# Reading a Nanobody Interface Built Around an Exposed Tryptophan

The most distinctive feature of this binding site is a tryptophan, a broad, flat, greasy side chain sitting in a loop where a binder can reach it. Around it lie strands that mix aromatic and aliphatic side chains with polar and charged ones. The target is the plasmid stabilization system protein from Hyphomicrobiales, and proteins with this name generally belong to toxin-antitoxin systems.

Target sequence: MREIKESESFGAAVTALGGYRAIDKAMEAIVEGLYRNPFGFDSHQNDWCSFRYARTKRIDSIPPLIVIFTIEENGDVVLQHVEEDDNPYIE

The binder is a nanobody, a single antibody domain that makes contact mainly through three loops, CDR1, CDR2 and CDR3. Residues in both chains are numbered sequentially along the sequences shown, not by an antibody scheme.

Starting binder: DVQLVESGGGSVQAGGSLRLSCAASGKNLNLFVMGWFRQAPGKEREGVAAGAKFFPGTYYADSVKGRFTVSLDNAENTVYLQMNSLKPEDTALYYCAAEYFRLSSSDGGSSDFYWGQGTQVTVSS

Co-folded model of the target and the binder:
Amino acid sequence: MREIKESESFGAAVTALGGYRAIDKAMEAIVEGLYRNPFGFDSHQNDWCSFRYARTKRIDSIPPLIVIFTIEENGDVVLQHVEEDDNPYIE
Amino acid sequence: DVQLVESGGGSVQAGGSLRLSCAASGKNLNLFVMGWFRQAPGKEREGVAAGAKFFPGTYYADSVKGRFTVSLDNAENTVYLQMNSLKPEDTALYYCAAEYFRLSSSDGGSSDFYWGQGTQVTVSS
Repeated sequence: MREIKESESFGAAVTALGGYRAIDKAMEAIVEGLYRNPFGFDSHQNDWCSFRYARTKRIDSIPPLIVIFTIEENGDVVLQHVEEDDNPYIE
Repeated sequence: DVQLVESGGGSVQAGGSLRLSCAASGKNLNLFVMGWFRQAPGKEREGVAAGAKFFPGTYYADSVKGRFTVSLDNAENTVYLQMNSLKPEDTALYYCAAEYFRLSSSDGGSSDFYWGQGTQVTVSS
């Protein structure tokens, strides 16, 4: 059975956003996909690193987010990071 | 923009150690992957080691595994390369590099590399 785990870096990122309430509905929107087919999410891979990511839509007061995760050999998902999906060039 | 400032290069005898440092400044450092490349005369540039704050030590070239350690100081936005048990074949110009990965609806996702000026590492027998 696939598990979804949280790394220490994910926990720190959640705290920086204001705690789990800052991401809860965004996570609910993607959790089924993470269980069913985490390999269906976009990926970034080069010689340096490999990770997958999910972009979420605005839900209520929760802004769009980027959730970064990796997949272990046993198929478990490890949430690694989360941040707001905002563009610093929006002026 | 991202600016990279390197230090720590020099000359050592085989078996010695050096620590390279690279301080980064700029925006969006949280999605930043930072690392080190090297280029010896007559050879192609190669990746040495890389990491990010959420992927510590995610890449090492086979030739440096067990001898080099990359680490990140989040408080100072600084990436280090600890080089131990140095060999003459480690002689190269080492440069800090940063991969800035940006998701944009117009680009469909893109990455850019930012480079330091390079610092010479020379290992004599």

All poses and binding effects described here come from calculation, and none has been measured.

The tryptophan is the target's Trp48. In the starting pose, the binder's Val33, Phe37, Ala50, Tyr59, Ala97 and Phe113 all lie against it. CDR3 also sends Phe101 and Leu103 toward the target's strands, while Glu99 hydrogen-bonds to the target's His44 and Asn46. This starting binder is the first working design. Each candidate below changes the working design of the moment, and replaces it only if the model predicts better binding.

## CDR2 beside the tryptophan, and the reach of CDR3

The first candidate carries G57Q, in CDR2. Its predicted affinity increases, so the mutation is kept. Gly57 has no side chain and makes no lasting contact with the target. Gln57 lies against the target's Cys49 and Ser50, and its side chain hydrogen-bonds to the backbone of Ser50. The likely reason is that a polar side chain now fills a place where there was none. Elsewhere, the backbone of the binder's Gly109 gains a hydrogen bond to the target's Tyr53, while Phe55 loses its contact with Thr70.

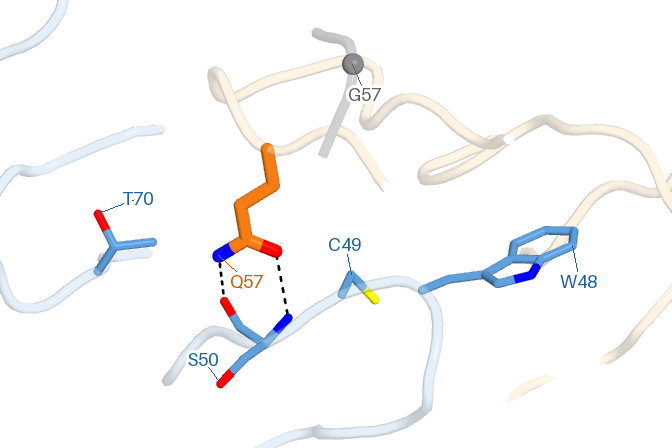
Close-up of G57Q, with the old side chain in gray, the new one in orange, and the target's Trp48, Cys49, Ser50 and Thr70 in blue. These views use one predicted model apiece and draw its polar contacts as dashes; the description keeps to bonds found in a majority of the models.

The next candidate moves to CDR3 with S104T. The modelled interface is essentially unchanged in quality, and the working design stays as it was. Ser104 only grazes the target's Arg55. Thr104, larger by one methyl group, grazes Arg55 and Ile90. Contact is slight before and after, which fits the flat result.

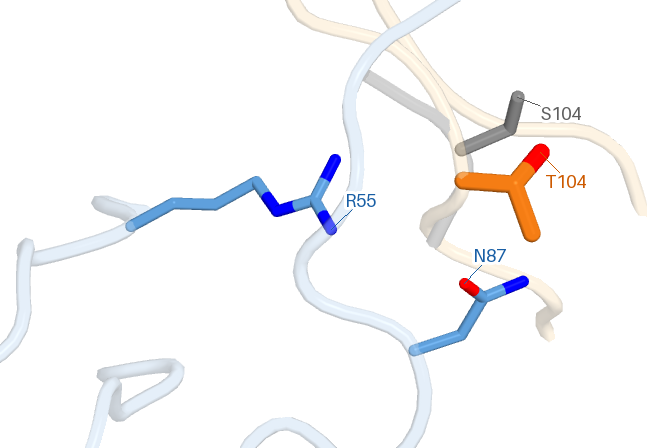
Close-up of S104T, with the target's Arg55 and Asn87.

A triple candidate follows, F55H/Y100N/L103R, with one change in CDR2 and two in CDR3. It is predicted to impair binding and is set aside. Phe55 rests against the target's Phe51 and Gln80. His55 keeps Phe51, exchanges Gln80 for Thr70, and forms a side-chain hydrogen bond to the backbone of Ser50. Gln57, however, loses its own bond there, along with its contact with Cys49. Position 100 has no lasting contact as either Tyr or Asn. Leu103 sits against Tyr53 and Ile66 of the target, and Arg103 loses both. A charged side chain is probably a poor match for that largely nonpolar spot, but the three mutations arrive together and their effects cannot be separated.

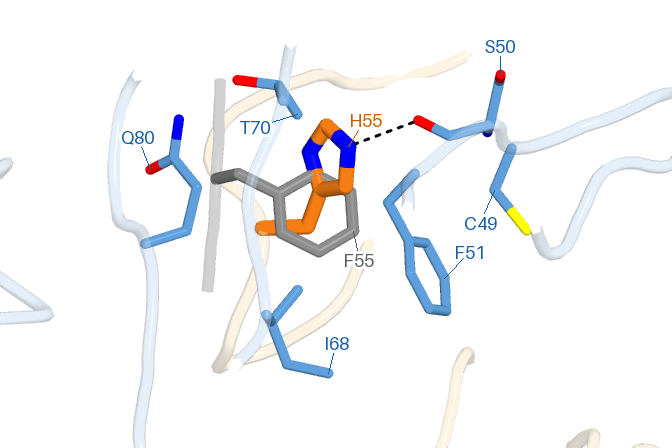
Close-up of F55H, with the target's Cys49, Ser50, Phe51, Ile68, Thr70 and Gln80.

## The tip and far edge of CDR2

Y59Q changes a residue at the far edge of CDR2. By the model, this candidate is about as likely to bind as the working design, which therefore remains in place. Tyr59 lies against the target's Trp48, whereas Gln59 only brushes it, and Gln57 loses its contact with Cys49. The contacts alone would suggest a loss, so they do not explain why the prediction holds level.

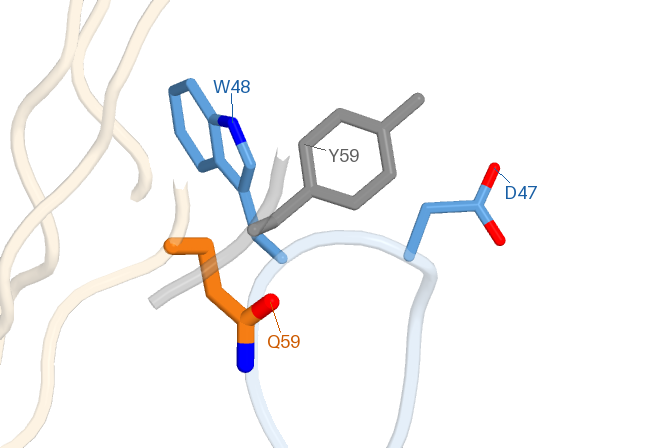
Close-up of Y59Q, with the target's Asp47 and Trp48.

At the tip of the same loop, the following candidate has F54K. The mutation is favored by the calculation and joins G57Q in the working design. Phe54 rests on the target's His81, and its backbone hydrogen-bonds to Ser9. Lys54 gives up that backbone bond but stays against His81 and forms a salt bridge with the target's Glu83. Opposite charges offer a simple explanation: a lysine can pair with this glutamate, and a phenylalanine cannot. Nearby, the binder's Phe32 also gains contact with Phe51 and Ile68, and Tyr59 with Asp47.

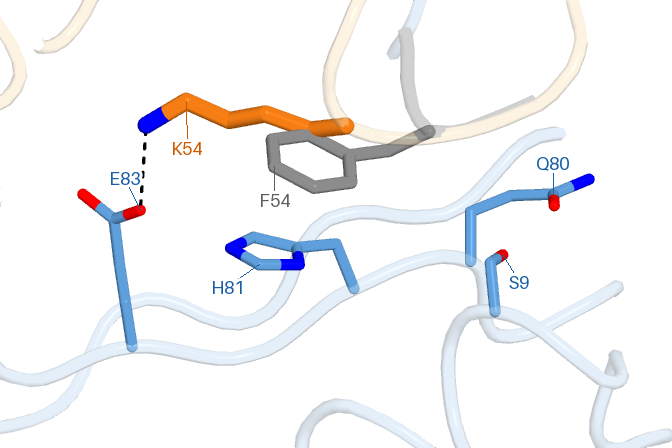
Close-up of F54K, with the target's Ser9, Gln80, His81 and Glu83.

A50F/Q57L/G108Q changes two CDR2 positions and one in CDR3. Predicted affinity decreases, and none of the three is retained. Phe50 still lies against the target's Trp48, as Ala50 did. Leu57 holds on to Cys49 but loses the side-chain hydrogen bond to the backbone of Ser50, a bond its hydrocarbon side chain cannot make. Gly108 grazes Tyr53 and Arg55, and Gln108 touches only Arg55, just as lightly. Losing the bond at 57 may contribute, though the trio does not show how much.

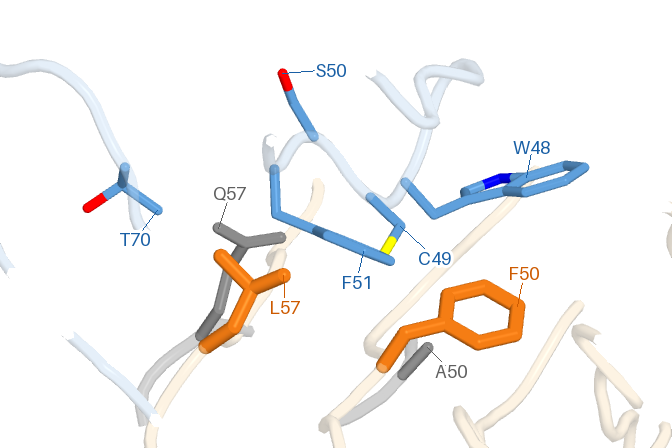
Close-up of Q57L and A50F, with the target's Trp48, Cys49, Ser50, Phe51 and Thr70.

## Where CDR2 and CDR3 share the surface

Three more mutations come as a set, P56N/G108V/G109K. The modelled interface deteriorates, and the working design is left alone. Pro56 grazes the target's Ser9 and Gln80, while Asn56 grazes Ser9 only. Val108 loses the light touches that Gly108 had with Tyr53 and Arg55. Lys109, in place of a glycine that brushed Tyr53, makes a side-chain hydrogen bond to the backbone of Ser43. One bond gained against a few weak touches lost does not account for the decline.

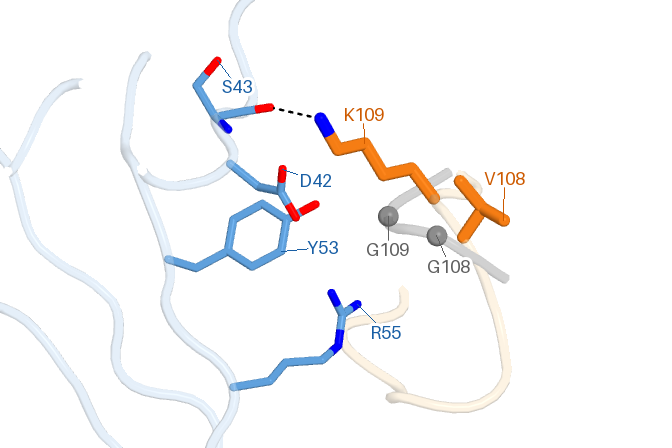
Close-up of G109K and G108V, with the target's Asp42, Ser43, Tyr53 and Arg55.

P56F/F101G/L103I also spans both loops. This candidate is strongly disfavored by the calculation, far below the working design, and is dropped. Phe56 grazes Ser9 much as Pro56 did, without reaching Gln80. Ile103 keeps Leu103's contact with the target's Ile66 and adds Tyr53, plus a backbone hydrogen bond to Arg55. At position 101 the change is stark: Phe101 lies against His44, Phe51 and Tyr53, and Gly101 has no side chain to reach any of them. That lost bulk is a plausible main cause, but this set does not isolate it.

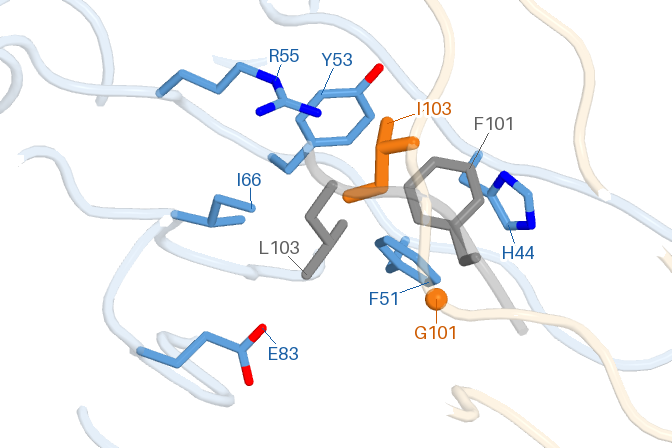
Close-up of L103I and F101G, with the target's His44, Phe51, Tyr53, Arg55, Ile66 and Glu83.

With F55V/L103F/F113Y, the next candidate alters one CDR2 residue and two in CDR3. It is predicted to improve binding, and all three mutations enter the working design. Phe103 touches the target's Phe51, Tyr53, Ile66 and Ile68, where Leu103 had only Ile66. Val55 is smaller than Phe55 and keeps Gln80 but gives up Phe51 and Ile68. Tyr113 leaves Trp48, which Phe113 had covered, and only grazes Asn46. A large aromatic side chain at 103 may suit this nonpolar patch and outweigh the losses, yet the gain belongs to the set as a whole.

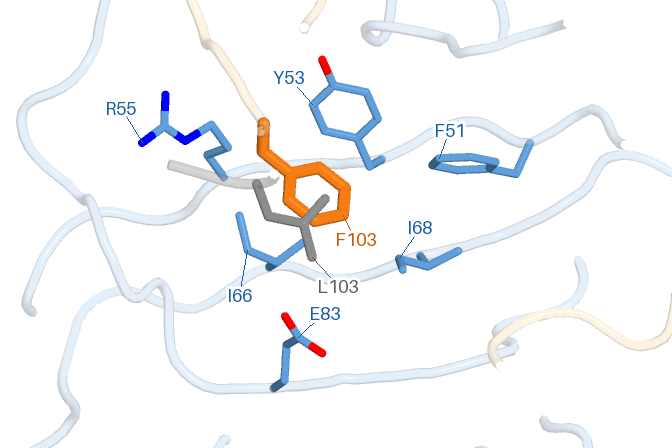
Close-up of L103F, with the target's Phe51, Tyr53, Arg55, Ile66, Ile68 and Glu83.

Y59A/S106V/G109S returns to the edge of CDR2 and to the later part of CDR3. By the model this candidate is less likely to bind, so the working design does not change. Ala59 loses Tyr59's contact with Trp48 and just brushes Asp47. Val106 cannot make the side-chain hydrogen bond that joined Ser106 to the backbone of the target's Glu91. Ser109 loses the backbone bond that Gly109 made to Tyr53. Each position gives something up, which fits the direction of the result without ranking the three causes.

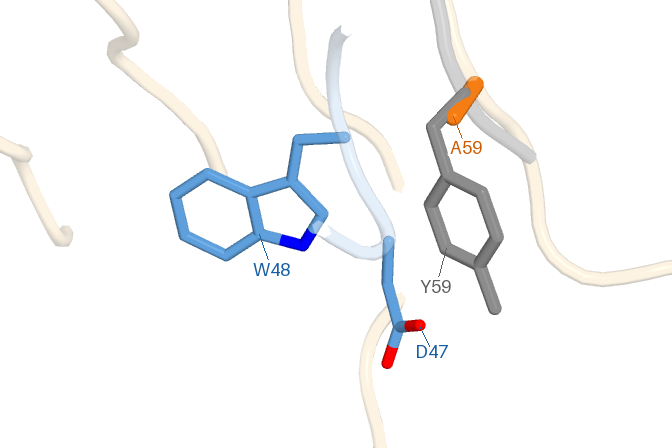
Close-up of Y59A, with the target's Asp47 and Trp48.

## The middle of CDR3

F101Y/D107G/G108L falls entirely within CDR3. Predicted affinity drops, and the set is not adopted. Tyr101 gains hydrogen bonds to the target's His44 and Asn46 and stays against His44 and Phe51, but loses Tyr53. Asp107 had no lasting contact, and Gly107 grazes Tyr53 and Arg55. Leu108 reaches His44 and Tyr53 and adds a backbone bond to Tyr53. Meanwhile Glu99 loses its bond to His44, and Phe103 loses Phe51 and Ile68. The new contacts may not repay those losses, though which mutation matters most remains open.

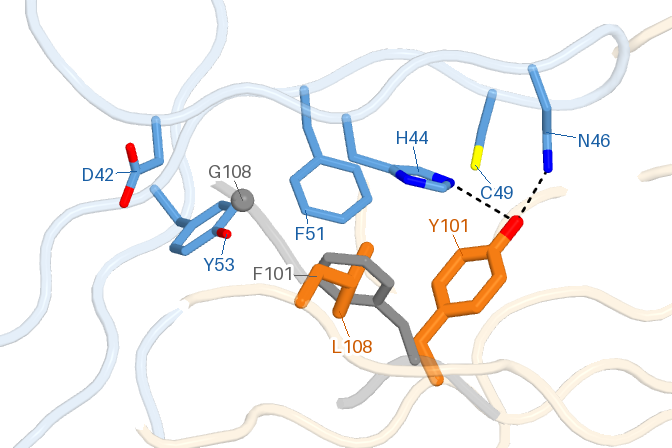
Close-up of F101Y and G108L, with the target's Asp42, His44, Asn46, Cys49, Phe51 and Tyr53.

Position 108 appears again, this time alone, as G108R. The calculation puts this candidate level with the working design, which carries on unaltered. Gly108 touches Asp42 and Tyr53 lightly, and Arg108 lightly touches only Tyr53. Even a long, charged side chain finds little to hold here, consistent with the lack of change.

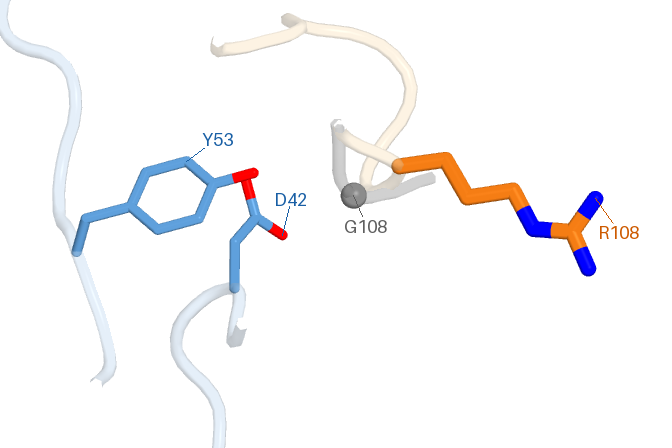
Close-up of G108R, with the target's Asp42 and Tyr53.

R102Y is another single mutation in CDR3. Predicted binding again stays about the same, and Arg102 remains. Neither Arg102 nor Tyr102 makes lasting contact with the target. Elsewhere Phe32 loses Cys49 and Phe103 loses Phe51, without a visible effect on the overall prediction.

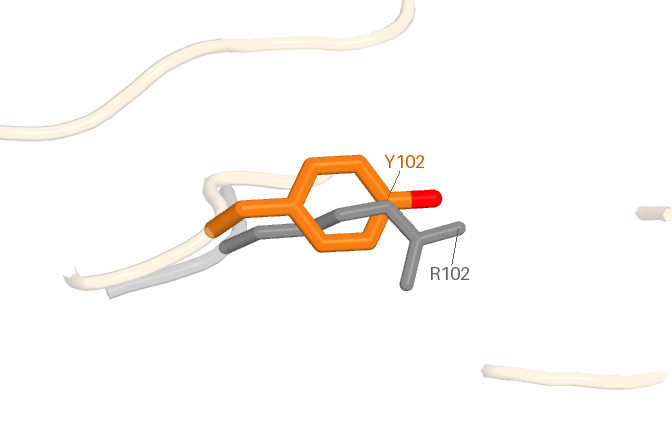
Close-up of R102Y, with no target residue close enough to be drawn.

## CDR1 and the aromatic tip of CDR3

N28L/F32L/R102Y pairs two CDR1 mutations with one in CDR3. The modelled interface improves, and all three are carried forward. Leu28 grazes the target's Pro88, which Asn28 did not reach. Leu32 keeps the contacts of Phe32 with Cys49 and Phe51. Tyr102 now rests against the target's Tyr89, and Val55 regains Phe51. Contact between two aromatic rings could help, but R102Y alone made no difference and did not form this contact. The benefit may lie with the CDR1 changes or with the combination.

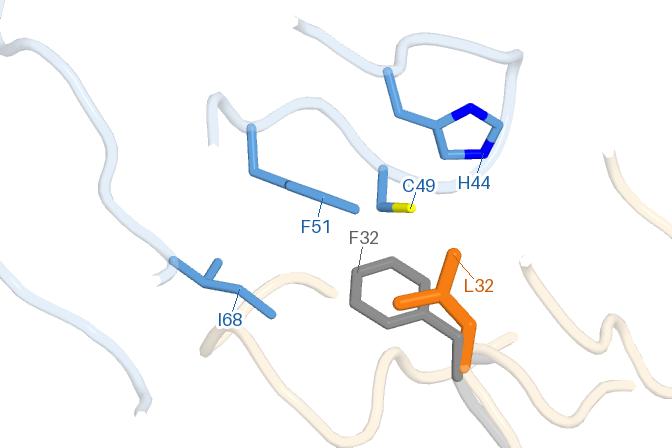
Close-up of F32L, with the target's His44, Cys49, Phe51 and Ile68.

F103L tests a single position in this new setting. The model predicts a large loss of affinity, and Phe103 stays. Phe103 lies against the target's Phe51, Tyr53, Ile66 and Ile68, and its backbone hydrogen-bonds to Arg55. Leu103 retains Tyr53 and Ile66 and rests on Arg55, but loses Phe51, Ile68 and the backbone bond. Leucine is probably too small to cover the whole patch.

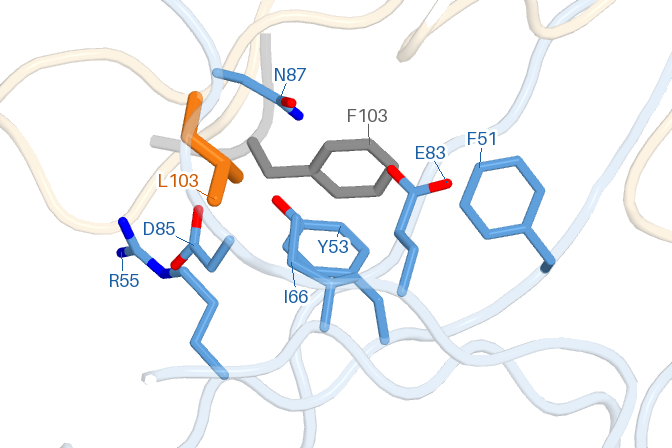
Close-up of F103L, with the target's Phe51, Tyr53, Arg55, Ile66, Glu83, Asp85 and Asn87.

F103I places a different aliphatic side chain at the same site. This candidate, too, is far less likely to bind, by the model, and the working design stands. Ile103 ends with the same contacts as Leu103: Tyr53, Arg55 and Ile66, without Phe51, Ile68 or the backbone bond. Its smaller, nonaromatic side chain again seems unable to replace the phenylalanine.

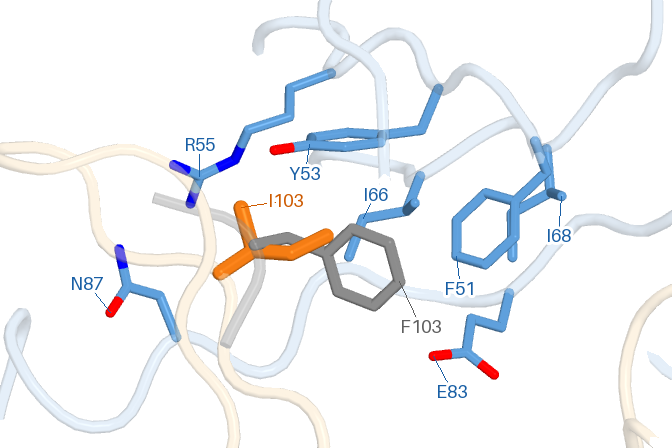
Close-up of F103I, with the target's Phe51, Tyr53, Arg55, Ile66, Ile68, Glu83 and Asn87.

F101V changes the other large aromatic residue of this loop. Predicted binding is severely impaired, and Phe101 is kept. Phe101 spans the target's His44, Phe51 and Tyr53, whereas Val101 touches His44 alone. Phe103 also loses Ile68, although Leu32 gains His44. Because this mutation stands alone, it ties the predicted loss to position 101, where valine probably lacks the necessary bulk.

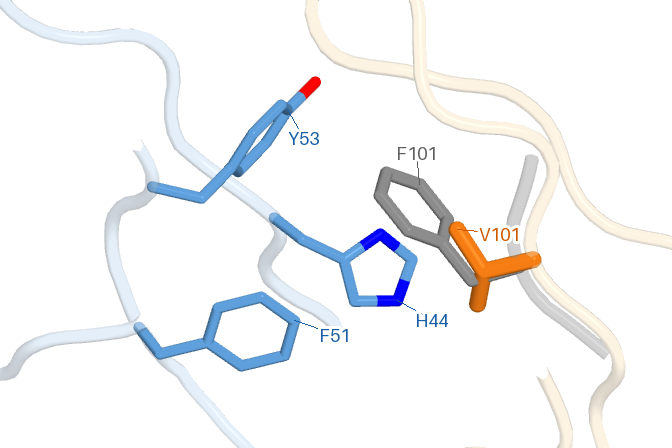
Close-up of F101V, with the target's His44, Phe51 and Tyr53.

The best design overall is therefore the working design that entered these single changes at 103 and 101. It combines N28L, F32L, F54K, F55V, G57Q, R102Y, L103F and F113Y, and its predicted affinity is far better than that of the starting binder.

Final binder: DVQLVESGGGSVQAGGSLRLSCAASGKLLNLLVMGWFRQAPGKEREGVAAGAKKVPQTYYADSVKGRFTVSLDNAENTVYLQMNSLKPEDTALYYCAAEYFYFSSSDGGSSDYYWGQGTQVTVSS

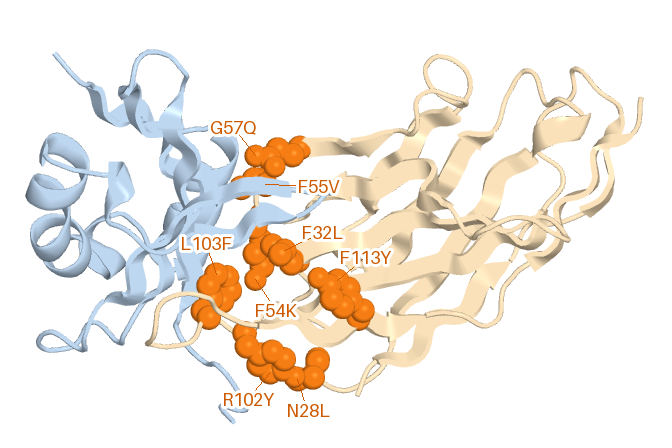
The whole final complex, with the target in pale blue, the binder in pale orange, and the side chains that differ from the start as orange spheres.

## What this target wants from a binder

The predictions favor two phenylalanines in CDR3 above all. Phe101 covers the target's His44, Phe51 and Tyr53, and Phe103 covers Phe51, Tyr53, Ile66 and Ile68. Valine at 101, and leucine or isoleucine at 103, each caused a large predicted loss on its own. Glycine or tyrosine at 101 and arginine at 103 appeared only in sets that fared worse, so the evidence against them is less direct.

In CDR2, two polar choices have support as single mutations. Lysine at 54 can pair with the target's Glu83, and glutamine at 57 can bond to the backbone of Ser50. Leucine at 57 could not make that bond, and its set was disfavored.

Around Trp48, the final pose keeps Val33, Phe37, Ala50 and Tyr59 in contact. Position 59 accepted glutamine with little predicted change, while alanine appeared only in a losing set. Val33 and Phe37 were never varied, nor was Glu99, which bonds to His44 and Asn46, so their importance is suggested only by the pose.

Other preferences are less certain. Val55 and Tyr113 arrived together with Phe103, and Leu28 and Leu32 arrived with Tyr102, so their separate value is unknown. Position 104 tolerated threonine and position 108 tolerated arginine, with little contact in either case. What the predictions most clearly advise against is shrinking the aromatic pair at 101 and 103. A sound approach is to keep that pair, place charge or hydrogen-bonding groups where the target can answer them, and test grouped mutations singly before giving any of them credit.